# Shaping a minibinder for a thioredoxin domain

The target was a thioredoxin domain-containing protein from unclassified Betaproteobacteria.

Target sequence: MVLVNFWATWCEPCRDEMPGIERLRRSLEGRPFAVLAVNLAEPPSRIRAFLEKMPLGFPVLLDRDTAAAKAWKARILPASFLIGADGRIRYSTVGELDWSQDTVRRAVVALLPR

Starting binder: QISFEFFIIAFILVMLSQYEEKGLSDDEKKRYELIIGKKTYSFEVSRKDLPESVKKFLDELGDDLFKFINQ

A model of the two together, with the target as the first chain:
Amino acid sequence: MVLVNFWATWCEPCRDEMPGIERLRRSLEGRPFAVLAVNLAEPPSRIRAFLEKMPLGFPVLLDRDTAAAKAWKARILPASFLIGADGRIRYSTVGELDWSQDTVRRAVVALLPR
Amino acid sequence: QISFEFFIIAFILVMLSQYEEKGLSDDEKKRYELIIGKKTYSFEVSRKDLPESVKKFLDELGDDLFKFINQ
């Protein structure tokens, strides 16, 4: 399962949820779970400067022209998608979520392949 | 290992959506940039070559990406 997260460094609720996403990722190490962050319209230097202040254990794909954000309808940030092994969206959400809270984490674990 | 395969699928889905949104032909190349830790990696690929090129690119990153996502 992959958490695809659309974000930007200027987006305060994006920044606020990232520590919870990182905690979820660490709690699921060794399980079939990964995070792919998709950054909207920012150059690599700005993203790296942010990551120096907030180190994260997941890669960032650049969406410089926002083509992916438009295609996924991630107009309001943060926007997150849980993608199954079959490439299907199992859940999507808009706005800040504490991904490390027990109810959310258990829901994610329930969707993992056995 | 299994997280890596799922990451490849999600990566390809995001990239395909970019080709479709921009209306690029199967032969038109688009540059992709990926930040892993403090390093930036880039590659160019057309839609027709996307699955093979992503696998090759991520295989070439191999140890760096694998270590990063499994820390």
């Amino acid at each position: 399962m992959v958490l695809v997260n659309f974000w930007a460094t200027w987006c305060e609720p994006c920044r606020d949820e990232m520590p919870g996403i990182e905690r979820l990722r660490r709690s699921l190490e060794g399980r079939p779970f990964a995070v792919l962050a998709v950054n909207l319209a920012e150059p690599p230097s700005r993203i790296r400067a942010f990551l120096e202040k907030m180190p994260l254990g997941f890669p960032v794909l650049l969406d410089r022209d926002t083509a992916a954000a438009k295609a996924w309808k991630a107009r309001i940030l943060p926007a997150s998608f849980l993608i199954g092994a079959d490439g299907r969206i199992r859940y999507s959400t808009v706005g800040e979520l504490d991904w490390s809270q027990d109810t959310v984490r258990r829901a994610v674990v329930a969707l993992l392949p056995r | 290992q299994i997280s890596f395969e799922f990451f490849i699928i999600a990566f390809i889905l995001v990239m395909l959506s970019q080709y479709e949104e921009k209306g690029l032909s199967d032969d038109e190349k688009k540059r992709y940039e990926l930040i892993i830790g403090k390093k930036t990696y880039s590659f160019e690929v057309s839609r027709k070559d996307l699955p093979e090129s992503v696998k090759k690119f991520l295989d070439e990153l191999g140890d760096d990406l694998f270590k990063f996502i499994n820390q």

All structures and binding effects described here were predicted by computer, not measured at the bench.

## The binder's first helix and first strand

The first design combined Phe11Leu, Leu13Ile, Ile35Asn and Ile69Leu. Binder Phe11 had touched target Leu36 and Leu61, and Ile35 target Pro44, Ile47, Arg48 and Leu62; positions 13 and 69 had met target Gly87 and Pro59, respectively. Predicted affinity fell sharply, and no reliable complex emerged. Polar asparagine probably suited its largely hydrophobic site poorly, though the other swaps may have contributed.

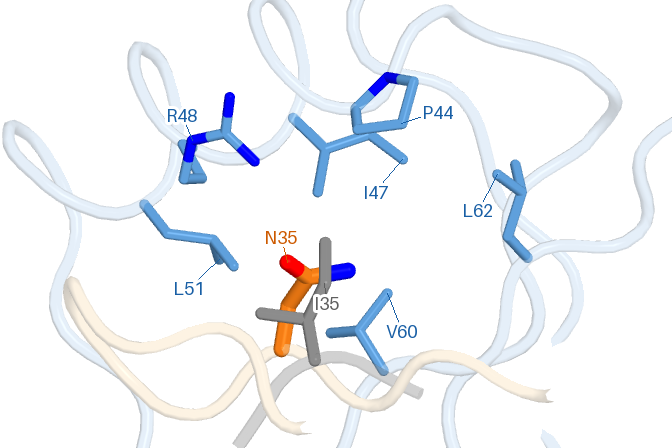
Ile35Asn beside target Pro44, Ile47, Arg48 and Leu62, with the old side chain gray, the new one orange and target residues blue. Dashes in these pictures mark polar contacts in a single prediction; the text counts only contacts that most of the models share.

Next came Val14Pro and Glu33Asp. The valine had rested against target Val38, Leu61 and Trp72, while the glutamate had paired backbones with target Leu62 and formed a salt bridge to Arg64. This design was far inferior by the score. Aspartate kept those interactions, but proline only grazed the target and the binder shifted. Proline cannot donate a backbone hydrogen bond and likely distorted the helix.

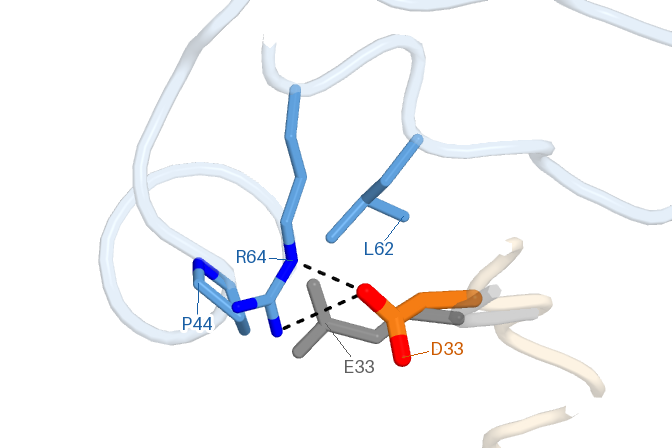
Glu33Asp with target Pro44, Leu62 and Arg64.

Ser17Ala, Glu21Met, Leu34Ile and Asn70Ser followed. On the target, the serine had hydrogen-bonded to Trp72, the glutamate had touched Ala67 and Lys70, the leucine had covered Pro59 and Leu61, and the asparagine had grazed Glu29. Predicted affinity decreased. Isoleucine kept the leucine's partners, but the other three made no lasting contact and the binder moved, perhaps because its helix was less well anchored.

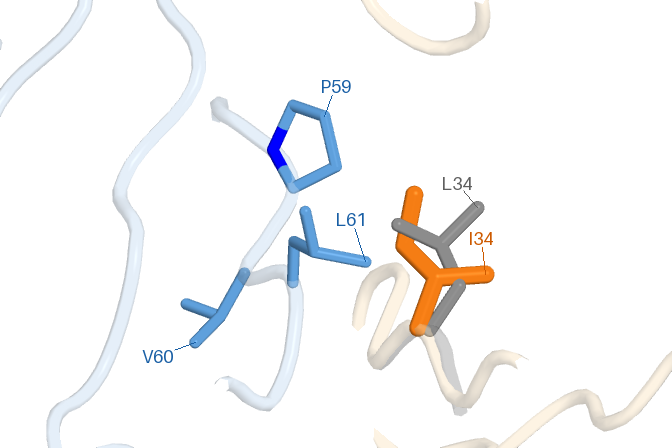
Leu34Ile with target Pro59, Val60 and Leu61.

Another design carried Phe6Leu, Phe7Ala, Phe11Tyr and Glu33Lys. The phenylalanines had covered target residues including Pro32, Leu36, Pro59 and Leu61, and the glutamate had paired with target Arg64. Predicted affinity fell steeply, leaving the binder's placement uncertain. Lost hydrophobic bulk and a positive charge facing arginine were both plausible causes.

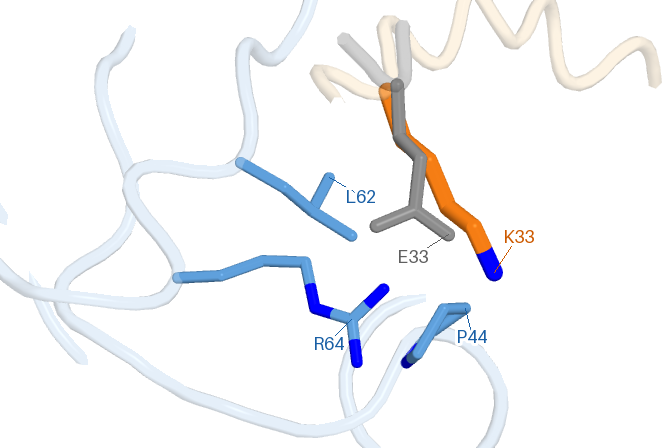
Glu33Lys with target Pro44, Leu62 and Arg64.

Ser3Ala, Phe6Met, Val14Ile and Lys22Arg were tried together. The serine had hydrogen-bonded to the target backbone at Arg31 and Phe33, and the phenylalanine had touched target Met1, Pro32, Ala85 and Pro113. The valine had sat against target Trp72, and the lysine had paired with Asp65. Predicted affinity was essentially unchanged, so the starting binder remained the incumbent. Methionine and arginine kept their predecessors' partners, isoleucine met target Leu61 and Trp72, and alanine met Pro32. The serine's hydrogen bonds appeared dispensable here.

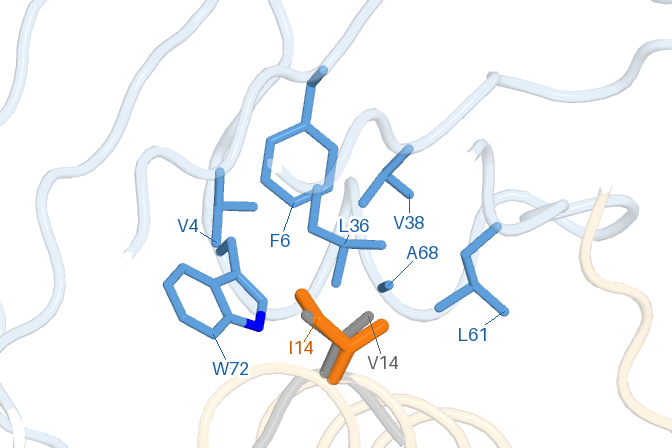
Val14Ile with target Val38, Leu61 and Trp72.

The next design paired Phe6Ile with Val14Ile, again replacing the ring by target Pro32 and the valine by target Val38, Leu61 and Trp72. Predicted affinity rose, making this the incumbent. Binder Ile6 lay along target Pro32, Phe33 and Ala34, Ile14 met target Leu61 and Trp72, and binder Leu13 also reached that tryptophan. Branched hydrophobic side chains may have fitted these surfaces more closely, although neither swap was tested alone.

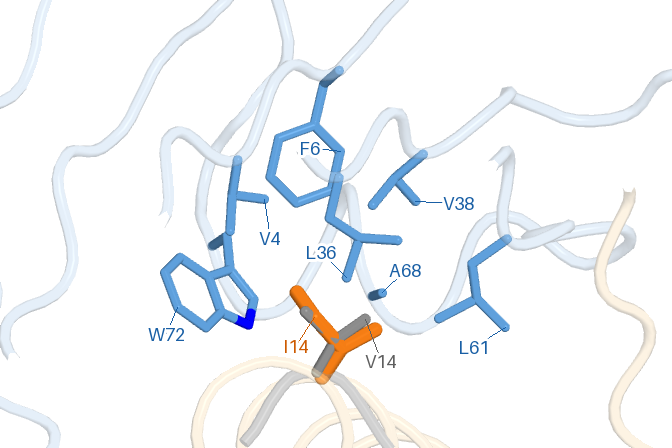
Val14Ile among target Leu36, Val38, Leu61 and Trp72.

## The two binder helices

Ile6Lys, Phe7Ala, Ala10Arg and Phe68Leu came next. On the target, the isoleucine had covered Pro32 to Ala34, the first phenylalanine Ala34, Leu36 and Pro59, the alanine Val2, and the second phenylalanine Gly57 to Pro59. The result was far inferior by the score. The binder slid, taking lysine to target Asp86 and arginine to the Gly87 backbone. Adding charges and removing rings probably spoiled the match to this nonpolar surface.

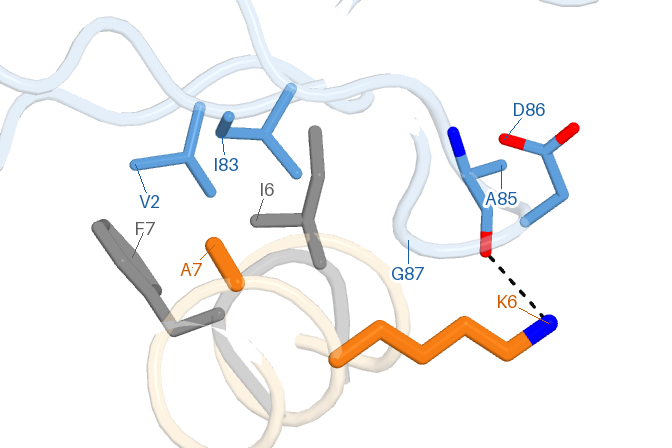
Phe7Ala and Ile6Lys near target Val2, Ile83 and Asp86, with the old binder laid onto the new pose.

Leu13Tyr, Ile36Gly, Phe68Tyr and Asn70Leu formed another design. The leucine had touched target Trp72 and Gly87, and the phenylalanine the target loop around Phe58; the isoleucine and asparagine had only brushed target Pro59 and Glu29. Predicted affinity decreased greatly, with no dependable binding arrangement. The tyrosines may have crowded their sites, or flexible glycine may have loosened the strand.

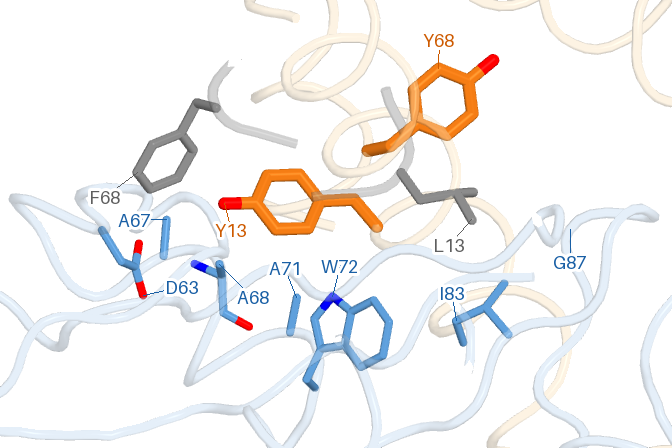
Leu13Tyr and Phe68Tyr, with target residues including Trp72, Ile83 and Gly87.

Among Ile8Leu, Ser17Ala, Tyr19Phe and Leu61Ile, only the serine had made a steady target contact, its hydrogen bond to Trp72. Predicted affinity increased greatly, and all four swaps entered the incumbent. Alanine lightly brushed target Ala67, Ala71 and Trp72, while binder Ile9 gained packing with target Gly87, and binder Lys22 with target Asp65. These modest changes did not explain so large a gain. Alanine's preference for helices or better packing within the binder may have helped, but Ser17Ala had also appeared in an inferior design.

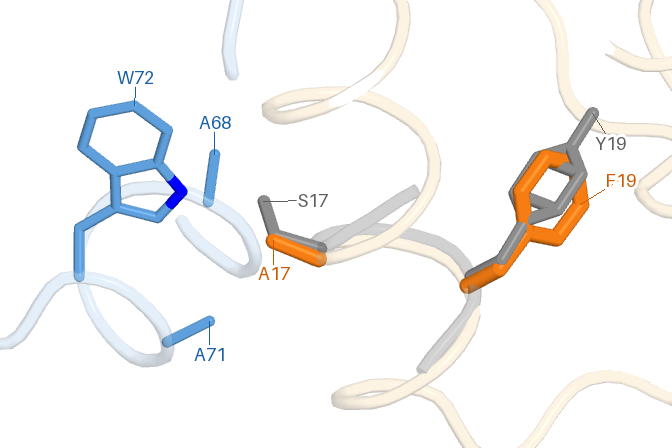
Ser17Ala and Tyr19Phe, with target Ala68, Ala71 and Trp72.

## The paired strand and its surroundings

Ile2Phe, Ile9Val, Ile35Lys and Lys38Gly were then applied. The three isoleucines had met target Ala34, Gly87 and the patch around Ile47, respectively, and the lysine had grazed target Arg48. A large fall in predicted affinity followed. Binder Lys35 kept the backbone bond to target Val60 but lost Pro44 and Leu62, and binder Thr40 let go of target Pro44 and Arg48. As with asparagine earlier, a polar group at position 35 seemed a poor match.

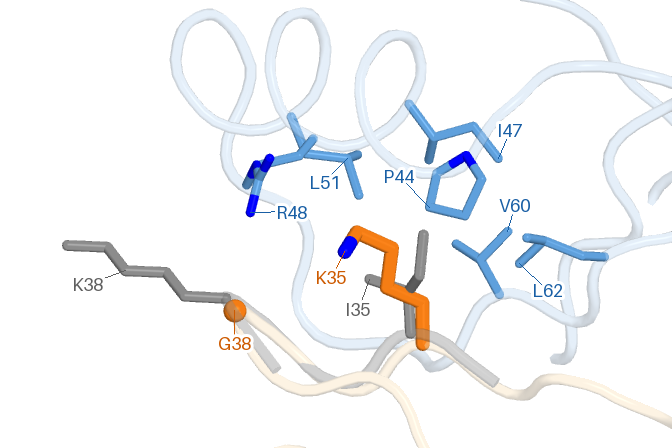
Ile35Lys and Lys38Gly, with target Pro44, Ile47, Arg48 and Leu62.

The following design held Phe11Gln, Gln18Met, Lys30Glu and Glu33Gln. In that order, the old residues had packed against target Leu36, hydrogen-bonded to Asp63, and formed salt bridges with Asp65 and Arg64. It was far inferior by the score. Binder Gln11 scarcely reached the target, Met18 lacked the hydrogen bond, and Gln33 lacked the salt bridge. Binder Glu30 paired with target Arg64 but sat near negative Asp65. Weaker packing and poorer charge matching probably acted together.

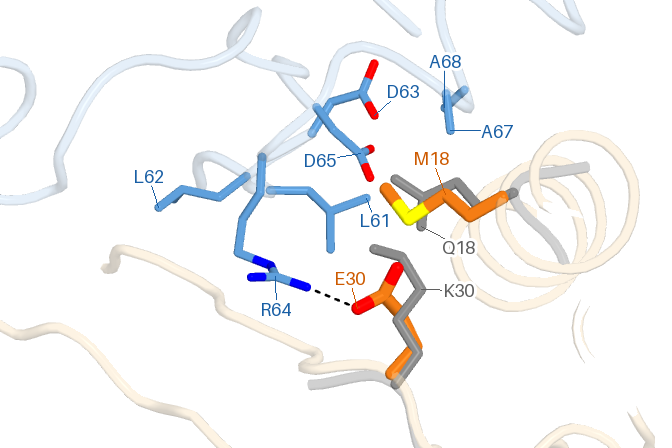
Gln18Met and Lys30Glu, with target Asp63, Arg64 and Asp65.

Leu34Glu and Ile36Leu replaced a leucine lying on target Pro59 and Leu61 and an isoleucine just skimming Pro59. Predicted affinity fell heavily, and the binder could not be placed reliably. The cost of burying a carboxylate against nonpolar residues was the likelier cause.

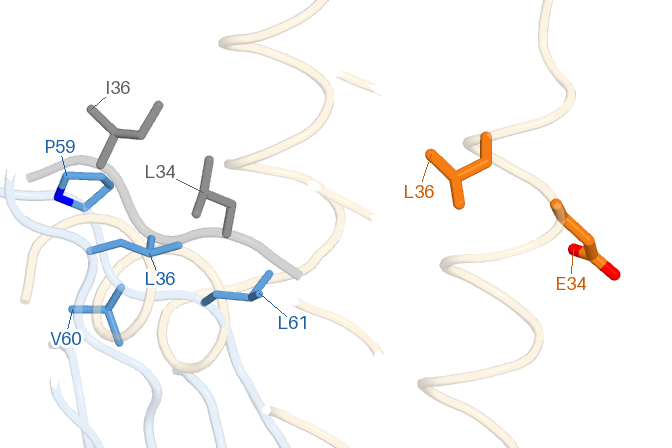
Leu34Glu and Ile36Leu near target Pro59 and Leu61, with the variant laid onto the earlier design's pose.

Phe11Ala, Glu33Gln, Leu34Met and Leu65Val changed the ring on target Leu36, the partner of target Arg64, and two leucines touching target Pro59. Predicted affinity decreased sharply. Methionine preserved its predecessor's contacts and glutamine hydrogen-bonded to the arginine, but alanine hardly reached the target and valine lost steady contact. The shorter side chains may have left the interface underfilled.

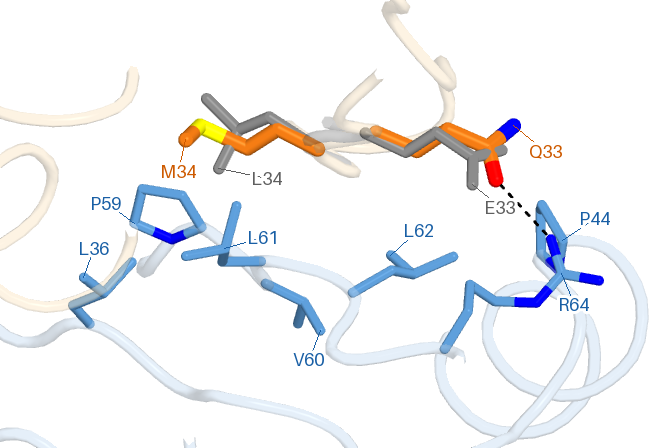
Glu33Gln and Leu34Met, with target Pro59, Leu61, Leu62 and Arg64.

Ile35Leu was paired with Thr40Asp. Both old residues had touched target Pro44 and Arg48, the threonine hydrogen-bonding to the latter. This design was far inferior by the score and gave no trustworthy complex. Isoleucine and threonine branch next to the backbone, a shape that favors strands, so replacing both may have weakened the binder's sheet.

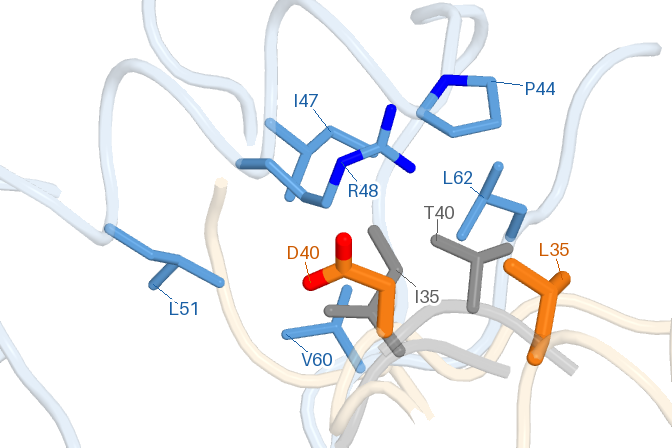
Ile35Leu and Thr40Asp near target Pro44, Ile47 and Arg48, with the variant laid onto the earlier design's pose.

Ile2Val, Ile9Arg, Leu13Gln and Leu34Trp followed. The isoleucines had met target Ala34 and Gly87, the first leucine target Trp72 and Gly87, and the second target Pro59 and Leu61. Predicted affinity fell a long way. Arginine and glutamine hydrogen-bonded to the target backbone at Ala85 and Gly87, but tryptophan kept only target Leu61, and binder Ile6 lost target Phe33 and Ala34. The new bonds apparently could not repay the lost packing.

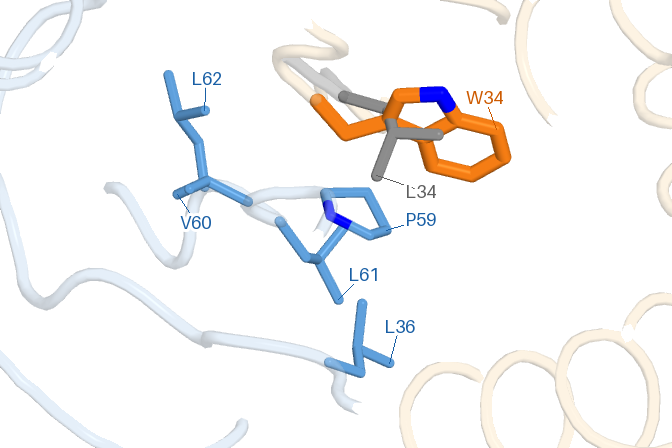
Leu34Trp with target Leu36, Pro59 and Leu61.

## The target surface from Pro59 to Trp72

Glu21Arg and Leu34Ala replaced a glutamate salt-bridged to target Lys70 and the leucine covering target Pro59 and Leu61. The decrease in predicted affinity was large, and the binding geometry became uncertain. Arginine could have repelled the lysine, while alanine probably left a gap.

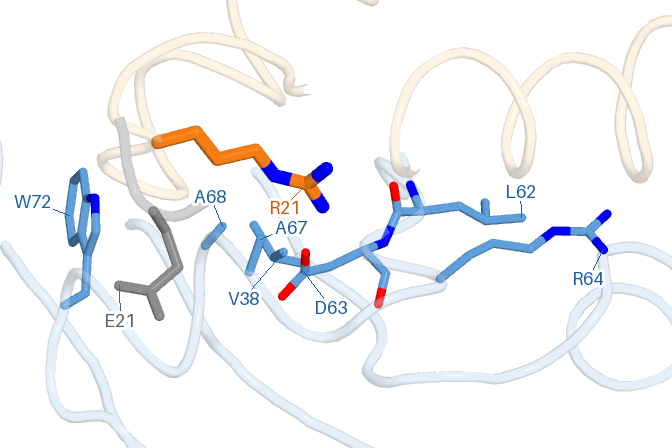
Glu21Arg with target Asp63, Ala67 and Ala68, the variant laid onto the earlier design's pose.

Next were Ile6Met, Ile14Trp, Gly37Leu and Ile69Glu. The first two residues had packed by target Pro32 and against target Leu61 and Trp72, respectively; the others had only light contacts, including target Leu51 and Pro59. Predicted affinity fell steeply, with no convincing placement. Tryptophan may have been too bulky, and losing glycine may have strained the binder's loop.

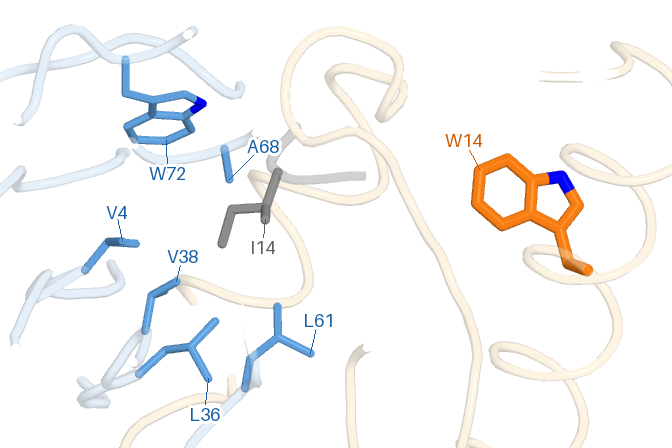
Ile14Trp near target Val38, Leu61 and Trp72, with the variant laid onto the earlier design's pose.

Phe11Ile, Glu33Val, Gly37Ala and Phe68Trp altered the rings on target Leu36 and the Phe58 loop, the partner of target Arg64, and the glycine near target Leu51. By the score, the design was far inferior. It yielded no reliable complex to show why, though reshaped packing and a missing salt bridge were candidates.

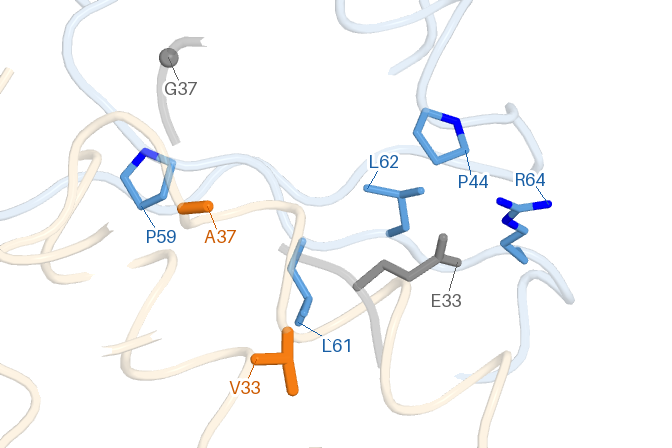
Glu33Val and Gly37Ala with target Pro44, Leu62 and Arg64, the variant laid onto the earlier design's pose.

Ile2His, Ala17Leu, Lys30Tyr and Glu33Gly were also tried. On the target, the isoleucine had touched Ala34, the alanine had brushed Trp72, and the charged residues had paired with Asp65 and Arg64. Predicted affinity decreased. Leucine packed against target Trp72 and tyrosine hydrogen-bonded to Asp65, but histidine made no lasting contact and glycine retained only the backbone bond to target Leu62. Losing both salt bridges may have outweighed the gains.

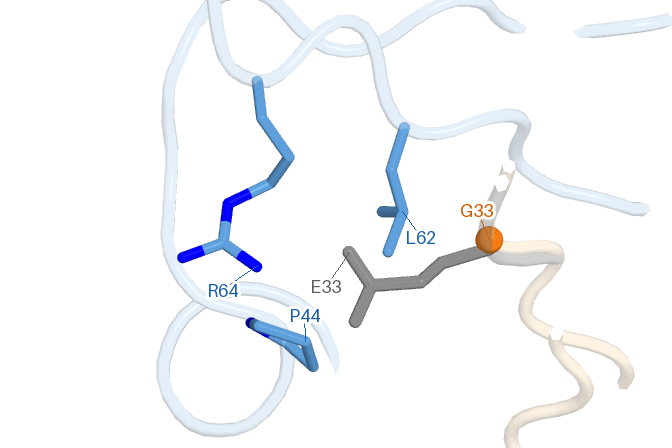
Glu33Gly with target Pro44, Leu62 and Arg64.

## The whole interface

The best design carried Phe6Ile, Ile8Leu, Val14Ile, Ser17Ala, Tyr19Phe and Leu61Ile, and its predicted affinity was far above that of the starting binder.

Final sequence: QISFEIFLIAFILIMLAQFEEKGLSDDEKKRYELIIGKKTYSFEVSRKDLPESVKKFLDEIGDDLFKFINQ

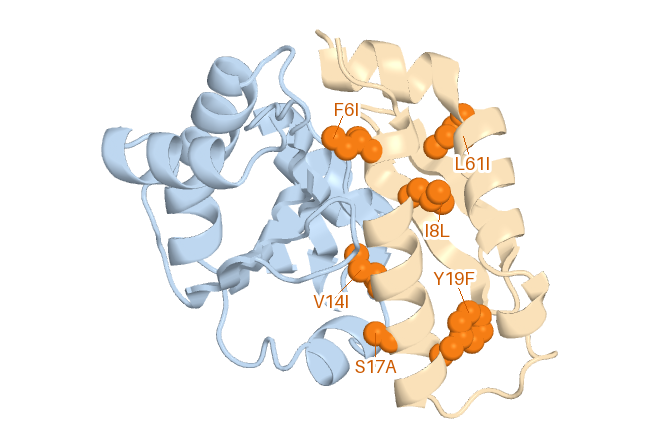
The final complex, with the target pale blue, the binder pale orange and side chains that differ from the start as orange spheres.

Because swaps always came in groups, preferences at single positions remained inferences. The predictions favored a hydrophobic helix face: binder Ile6 along target Pro32 to Ala34, binder Phe7 and Phe11 on target Leu36, a small Ala10 by target Val2, and binder Leu13 and Ile14 against target Trp72. Beside it, they favored a strand paired with the backbone of target Val60 and Leu62, placing binder Leu34 on target Pro59 and Leu61 and binder Ile35 by target Ile47. Binder Leu65 and Phe68 completed the cover over target Pro59.

Around this core, the predictions favored complementary polar groups, with binder Gln18, Glu21, Lys30, Glu33 and Thr40 facing target Asp63, Lys70, Asp65, Arg64 and Arg48, respectively. They disfavored designs that put charges or polar groups on the hydrophobic patches, greatly shrank or enlarged core side chains, reversed the surrounding charges, or placed proline within the first helix.